# Designing a minibinder against a bacterial MmcQ/YjbR family DNA-binding protein

Target sequence: MSLLTLEEIKATCLAKAGSSAGYPFGEGTLVFKVLDRMFALISEDENPLRLNLKCDPEDAQALRAQYPAIIPGYHMNKRHWNSLLLDGSLPEKLVHELIDHSYQLVVAKMSQAQQRKLRAVDRGS

Starting binder: SALKLYQSVLKLSKKSDDPKEVMEHIAKALKAAKSDKKLVEGLKVKAQDWGEDDEIEELFAELQ

Predicted starting complex, target first:
Amino acid sequence: MSLLTLEEIKATCLAKAGSSAGYPFGEGTLVFKVLDRMFALISEDENPLRLNLKCDPEDAQALRAQYPAIIPGYHMNKRHWNSLLLDGSLPEKLVHELIDHSYQLVVAKMSQAQQRKLRAVDRGS
Amino acid sequence: SALKLYQSVLKLSKKSDDPKEVMEHIAKALKAAKSDKKLVEGLKVKAQDWGEDDEIEELFAELQ
């Protein structure tokens, strides 16, 4: 398995409709949003890189039991967030699926007005 | 001050395992931050780190 790079994670997150990235706390913590809702964070200064993703609570528990590199969300609500340690032990396909899962969960919880806005942005591209 | 309350939220988020406690501090800090865009941005991220989905959506609706 190859080690996922910061640039690969950024590209995957930013390919999502309505996505953007920023540093609300300054250097070191990169936050990805869909419209104005966060769906991923990266601790860029850590080695291995730590990617925080929102997850369905039951799926999160199962993932932590199966993968040592998936731990309760660091400095976050541990029922809803996992931390992924990108140390080469996680399958790349799994990481991409978990990014998409986080994005979809955030979108699904948006108001209907926000979801309509997101669909309009996607159609305009 | 709004900055001190903001810094208290950041410190609490590193030590707490109680989302309700963190969200209460965030709400207090947001009231103090008013229109300070940088503090509000950081507090909105922390609210998403810790809040339940309904809490987050209600908060964002009130902040618009």

All structures and binding outcomes here are computed predictions, not laboratory measurements.

## Around binder W50 and D53

Does S13→A/W50→Y/E57→D sacrifice predicted binding strength relative to the starting design, our template?

Result: Yes, severely, and the binder can no longer be placed reliably. In the template, W50 on helix 3 lies against target H75, M76 and N77, E57 forms a salt bridge with target R37, and S13 grazes target H75. Tyrosine offers less surface and aspartate less reach, so either could be responsible.

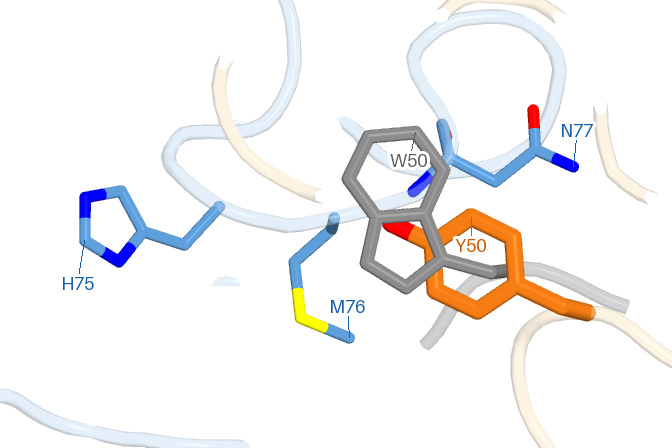
W50→Y beside target H75, M76 and N77, with the old side chain gray, the new one orange and target residues blue. Throughout, dashed lines are the polar contacts of just the one model drawn; the text follows the consensus of the predictions, so the two can differ.

If the binder carried G42→W/W50→M/D53→W, would its predicted binding get stronger?

Result: No, it would weaken greatly, with no dependable bound structure. Methionine cannot replace W50's hydrogen bond to the target H75 backbone, and tryptophan cannot replace the salt bridge from D53, on helix 4, to target K54. W42 may also crowd target F25.

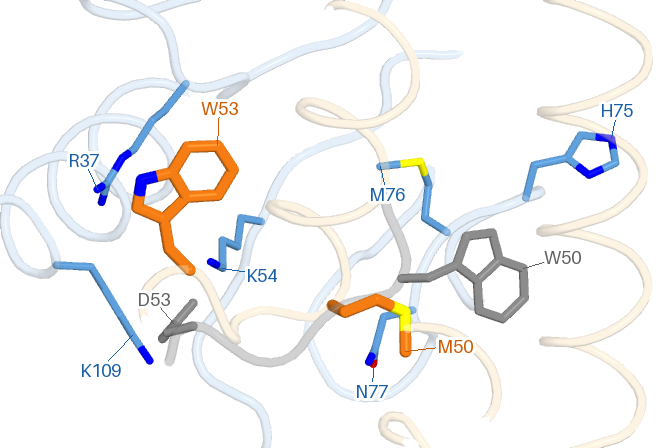
W50→M and D53→W with target H75, M76, N77, K54 and K109.

Is predicted complex formation favoured or disfavoured by P19→R/D53→M/F60→Y?

Result: Strongly disfavoured, leaving the binder's position uncertain. In the template, P19 rests on target N77 and F60 on target D36 and R37. D53 sits between target K54 and K109, a positive patch that probably suits a carboxylate better than methionine.

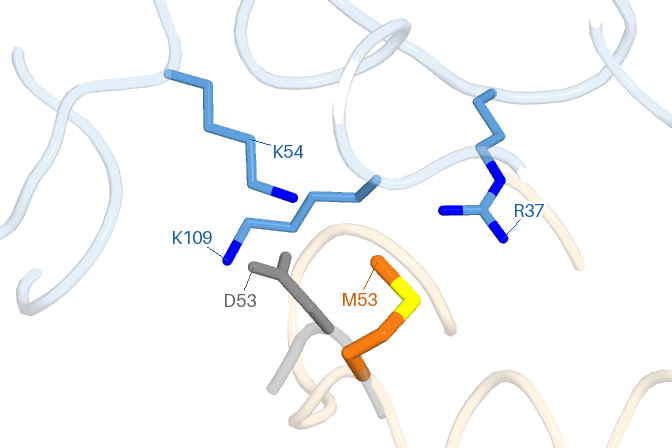
D53→M near target R37, K54 and K109.

True or false: Y6→D/L10→V/D53→T is predicted to bind less tightly than the template.

Result: True, by a wide margin, and no convincing complex emerges. Position 53 again loses its charge. Helix 1 also gives up hydrophobic surface beside target F25, which L10 contacts and Y6 brushes, so the causes cannot be separated.

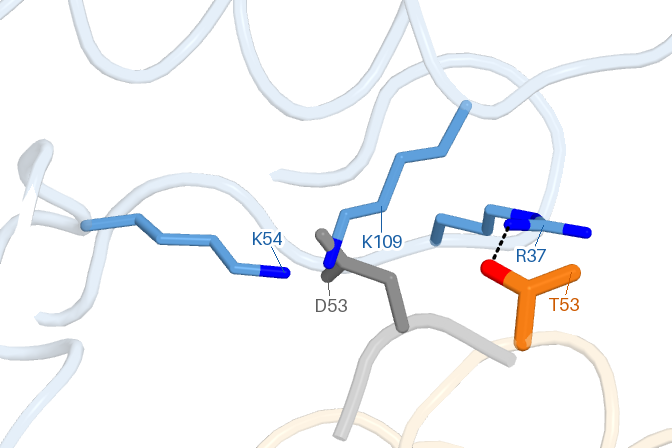
D53→T near target R37, K54 and K109.

## Helix 3 and its neighbours

Does E41→S/D49→S/E57→Q sacrifice predicted binding strength?

Result: No, predicted strength improves, and this becomes the template. Yet E41's salt bridge to target K33 and E57's to target R37 both disappear. S49 keeps aspartate's contact with target M76 and its backbone hydrogen bond to target N77. The contacts do not explain the gain, though a small neutral residue may be easier to bury beside methionine.

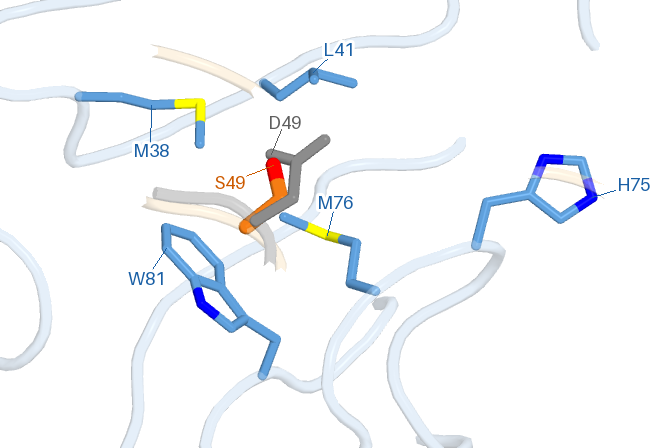
D49→S among target M38, M76 and W81.

If the binder carried D17→Q/K44→P/E52→R, would its predicted binding get stronger?

Result: No, it would weaken sharply, without a trustworthy placement. Template K44 pairs with target D36, loop residue E52 hydrogen-bonds to target H80, and D17 skims target K78. Proline probably disrupts helix 3, while arginine brings positive charge near target R79.

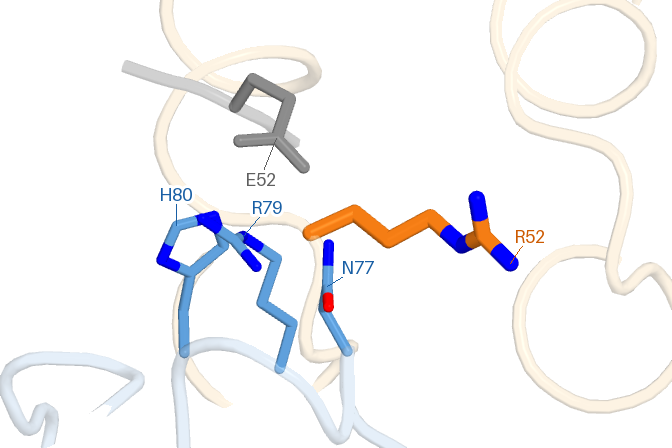
E52→R, laid onto the template's pose, near target N77, R79 and H80.

Is predicted complex formation favoured or disfavoured by D17→N/V45→I/E52→S?

Result: Disfavoured. I45 adds target P24 to valine's contacts with target F25, V31 and M38, but binder L10 leaves that phenylalanine. S52 loses target H80, and N17, like aspartate, only grazes target K78. The extra methylene's contact may not repay these losses.

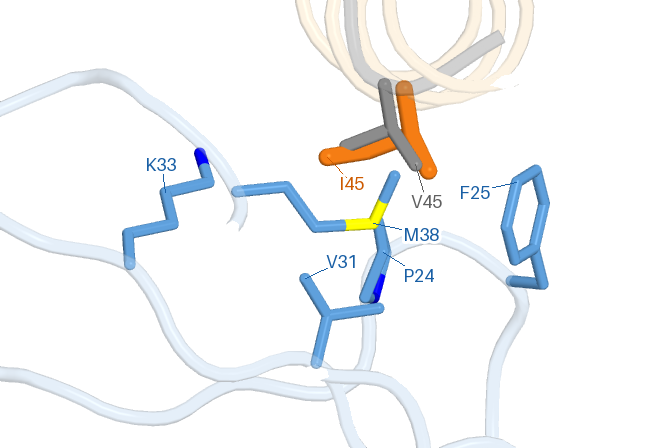
V45→I among target P24, F25, V31 and M38.

True or false: G42→D/K44→L/K46→Y is predicted to bind less tightly than the template.

Result: True. L44 forfeits the salt bridge to target D36, Y46 meets target F25 as lysine did, and D42 hardly reaches target P24. Binder E52 gains a bridge to target R79, but binder L10 and V45 lose target F25 and V31 respectively, suggesting a shifted hydrophobic fit.

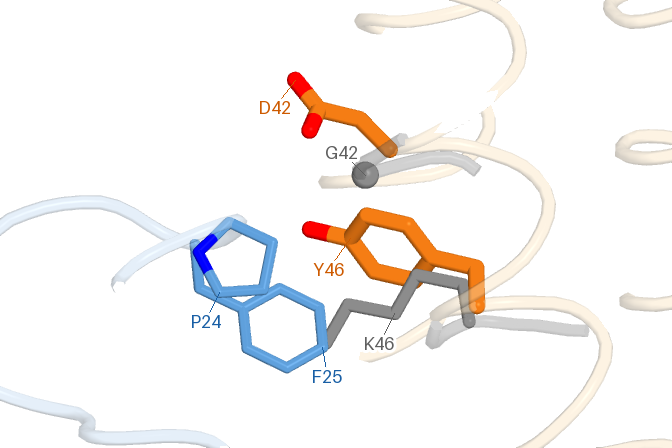
K46→Y and G42→D beside target P24 and F25.

Does S13→Y/I56→R/F60→L sacrifice predicted binding strength?

Result: Yes, heavily, and the bound arrangement becomes uncertain. Template I56 and F60 both lie by target R37, so an arginine may be repelled there while leucine removes an aromatic face. Y13 may be too bulky beside target H75.

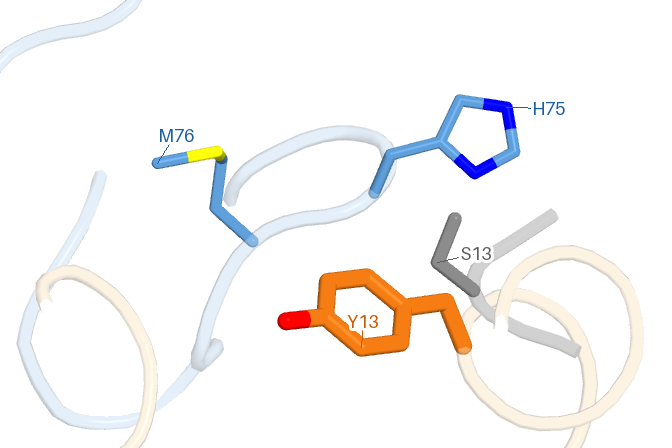
S13→Y near target H75 and M76.

## The charged contacts

If the binder carried S16→T/S41→E/Q57→E, would its predicted binding get stronger?

Result: Yes, it would, and this becomes the template, with S49 retained. The restored glutamates recover their salt bridges to target K33 and R37, and E41 again lies against target P24. Loop residue T16 makes no lasting target contact, but neighbouring D17 now pairs with target K78. Better charge matching plausibly explains the gain.

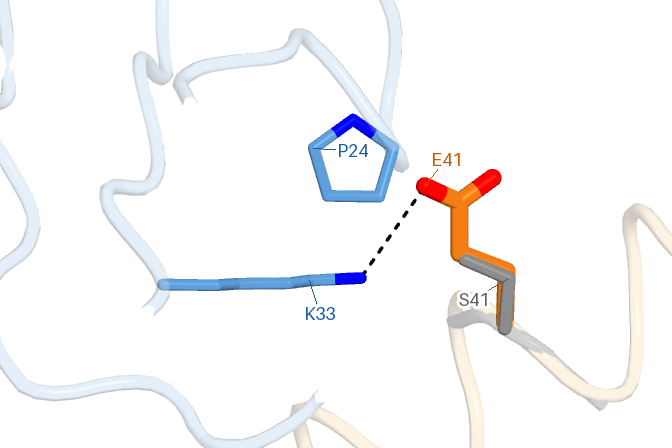
S41→E beside target P24 and K33.

Is predicted complex formation favoured or disfavoured by L10→V/S13→W/E57→S?

Result: Strongly disfavoured. V10 no longer reaches target F25, and W13 finds no stable partner despite its size. S57 merely brushes target R37, where glutamate formed a salt bridge. Shortening side chains on both helix 1 and helix 4 probably contributes.

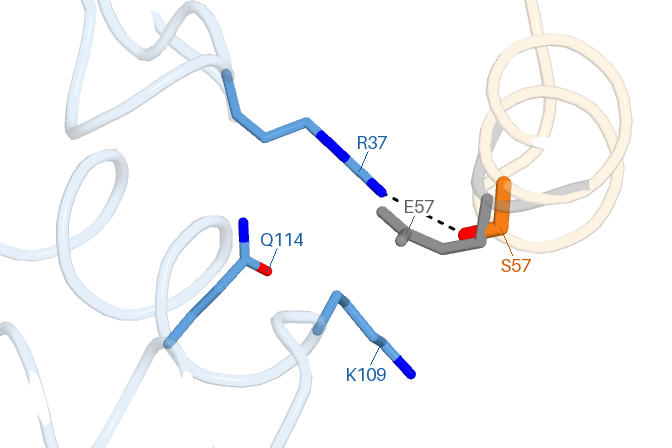
E57→S near target R37, K109 and Q114.

True or false: D17→Q/Q48→W/F60→E is predicted to bind less tightly than the template.

Result: True. W48 spreads onto target K33 and D36 but loses glutamine's hydrogen bond to the target M38 backbone. Q17 touches target K78 without a salt bridge. E60 pairs with target R37 as binder E57 lets go, exchanging one bridge for another while giving up aromatic packing.

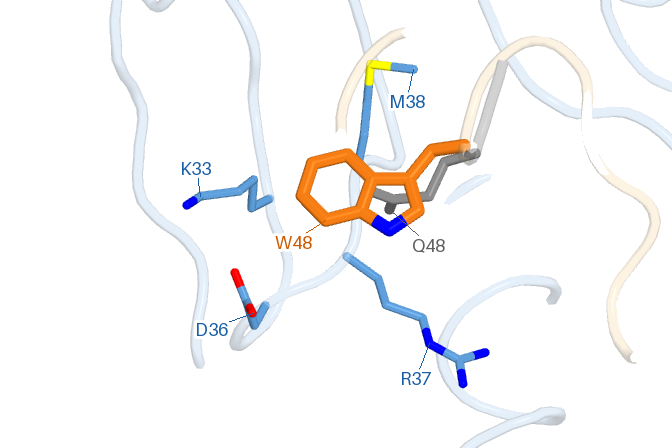
Q48→W among target K33, D36, R37 and M38.

Does D17→S/K38→Q/E52→A sacrifice predicted binding strength?

Result: Yes. S17 loses the salt bridge to target K78, A52 loses the hydrogen bond to target H80, and Q38 gives up a faint contact with target Y23 and P24. The two acidic residues probably help hold the target loop that carries K78 and H80.

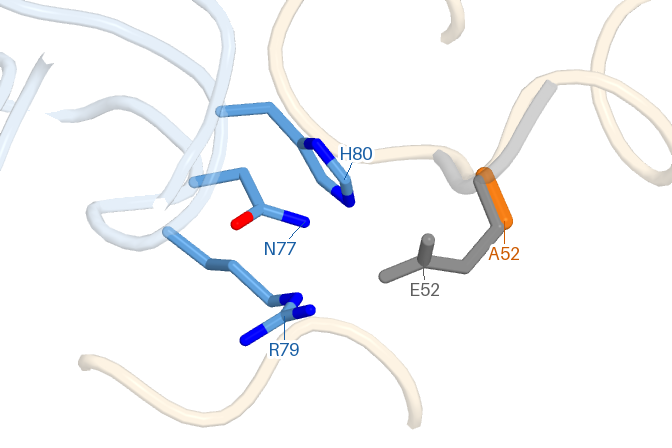
E52→A near target N77, R79 and H80.

## Along helix 3

If the binder carried E41→W/S49→R/D53→N, would its predicted binding get stronger?

Result: No, it would weaken greatly. R49 reaches target M38 and L41 and hydrogen-bonds to the backbone of target Y74 and H75, but binder P19 and W50 stop packing against target N77, as though arginine wedges that loop away. W41 loses the bridge to target K33. N53 keeps a hydrogen bond to target K54, but no charge pairing with it or target K109.

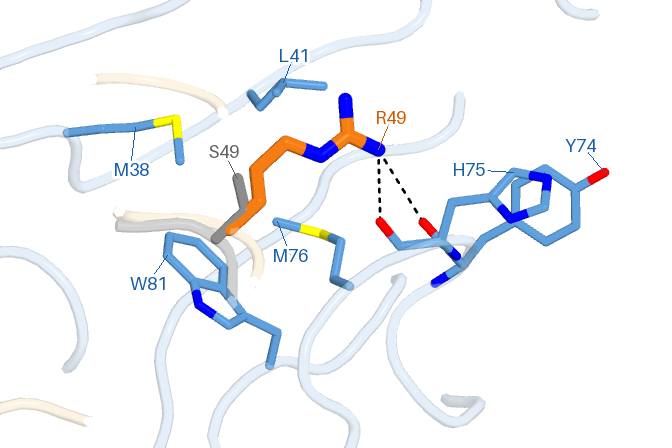
S49→R among target M38, L41, Y74, H75 and M76.

Is predicted complex formation favoured or disfavoured by D17→Y/Q48→N/S49→T?

Result: Strongly disfavoured. Y17 leaves target K78, and the shorter N48 still bonds to target M38 but loses target R37. T49 adds contacts with target M38 and W81, yet binder L10 and K46 leave target F25, and binder K44 leaves target D36. These small changes may reseat helix 3.

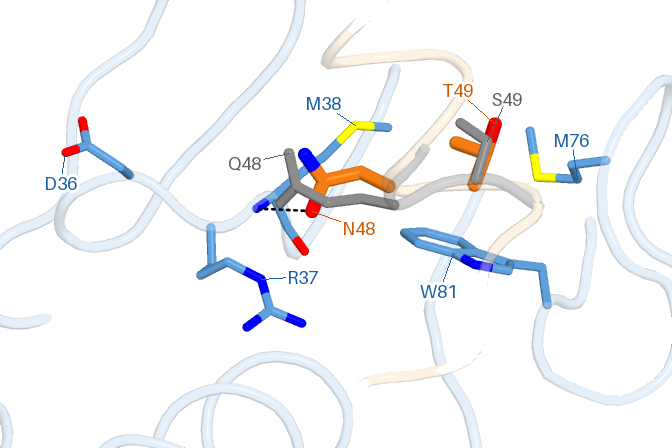
S49→T and Q48→N near target R37, M38, M76 and W81.

True or false: K44→R/Q48→R/D53→E is predicted to bind less tightly than the template.

Result: True, by a lot, with no reliable complex to inspect. R48 puts a positive charge where glutamine lay against target R37. R44 and E53 keep their charges, but their greater length may spoil the pairings with target D36, K54 and K109.

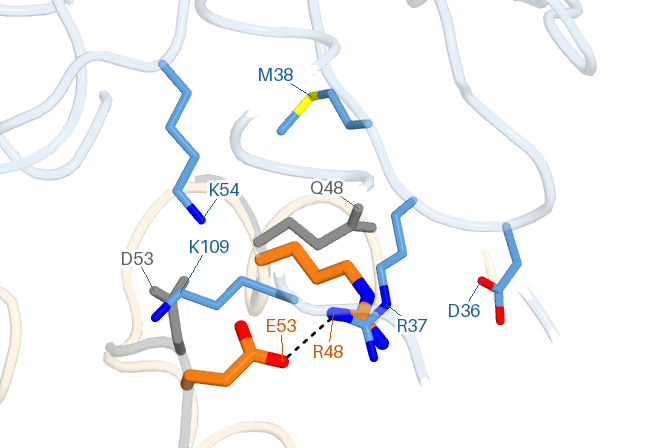
Q48→R and D53→E near target R37, M38, K54 and K109.

Does V45→F/K46→V/E52→D sacrifice predicted binding strength?

Result: Yes, a great deal. F45 extends to target K33, while binder E41 loses both that lysine and target P24, suggesting crowding. V46 scarcely reaches target F25, which binder L10 also leaves. D52 still touches target H80 but no longer hydrogen-bonds to it.

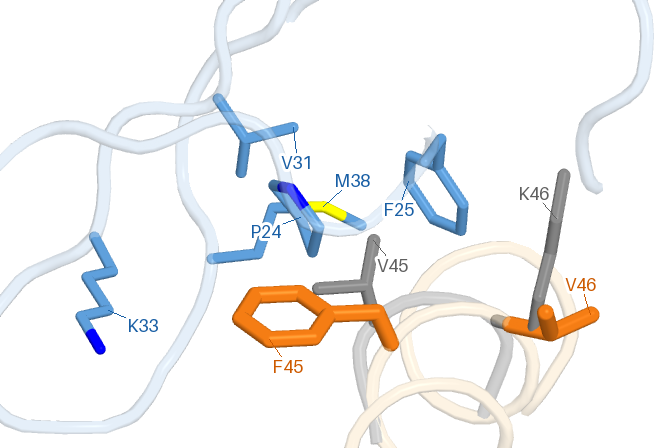
V45→F and K46→V among target P24, F25, V31, K33 and M38.

## Helices 1 and 4

If the binder carried S13→N/K14→E/E57→Y, would its predicted binding get stronger?

Result: No, it would weaken. N13 is as marginal as serine, and E14 only skims target H75, against which lysine rested. Y57 trades the salt bridge to target R37 for glancing contact with target K109 and S111, probably a poor exchange.

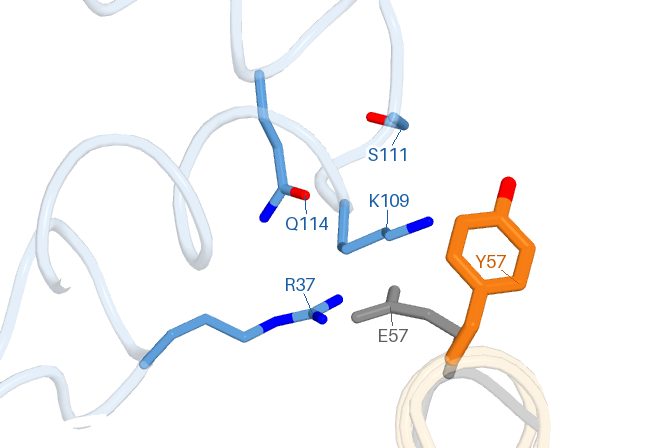
E57→Y near target R37, K109 and S111.

Is predicted complex formation favoured or disfavoured by L10→E/E52→N/F60→L?

Result: Disfavoured. E10 leaves target F25, as might be expected of a charge beside an aromatic ring, though binder Y6 now contacts it. N52 loses target H80, and L60 keeps target R37 but loses target D36.

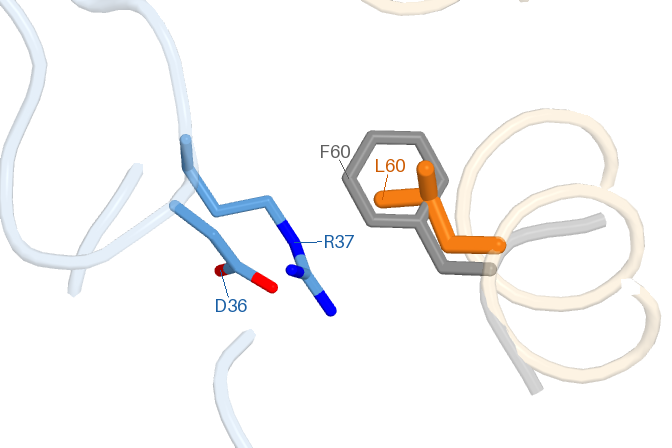
F60→L beside target D36 and R37.

## What the target wants

The best design comes from S16→T/S41→E/Q57→E. It differs from the start only by S16→T/D49→S, a pair predicted to bind far better, with a confidently modelled interface.

Final binder: SALKLYQSVLKLSKKTDDPKEVMEHIAKALKAAKSDKKLVEGLKVKAQSWGEDDEIEELFAELQ

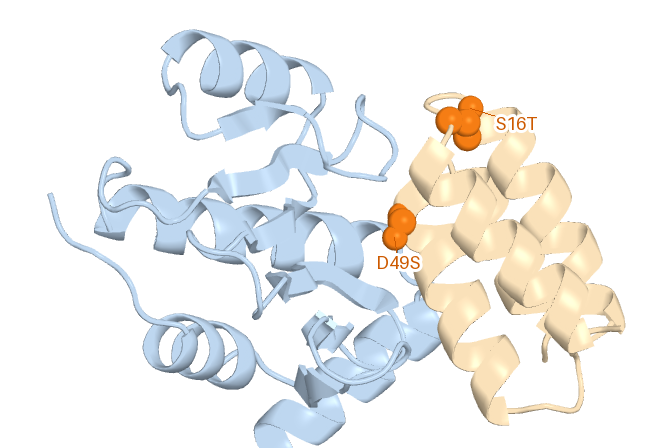
The final complex, with the target pale blue, the binder pale orange and side chains that differ from the start as orange spheres.

Because substitutions come in groups, preferences at single positions are inferences. The predictions favour a closely fitted helix 3, with compact V45 against target P24, F25, V31 and M38, supported by binder L10 and K46 on target F25. They favour Q48 bonding to the target M38 backbone, small neutral S49 beside target M76, and aromatic W50 along target H75 to N77.

Around this centre, they favour acidic binder residues: D17 for target K78, E41 for target K33, E52 for target H80, D53 for target K54 and K109, and E57 for target R37. Binder K44 complements target D36, and F60 covers target D36 and R37.

They disfavour designs that enlarge binder positions 45, 48 or 49, replace W50, E52 or D53, put proline in helix 3, or bring arginine near target R37. Extra contacts at one position repeatedly come with losses elsewhere, so the predictions favour preserving the fit of the whole interface.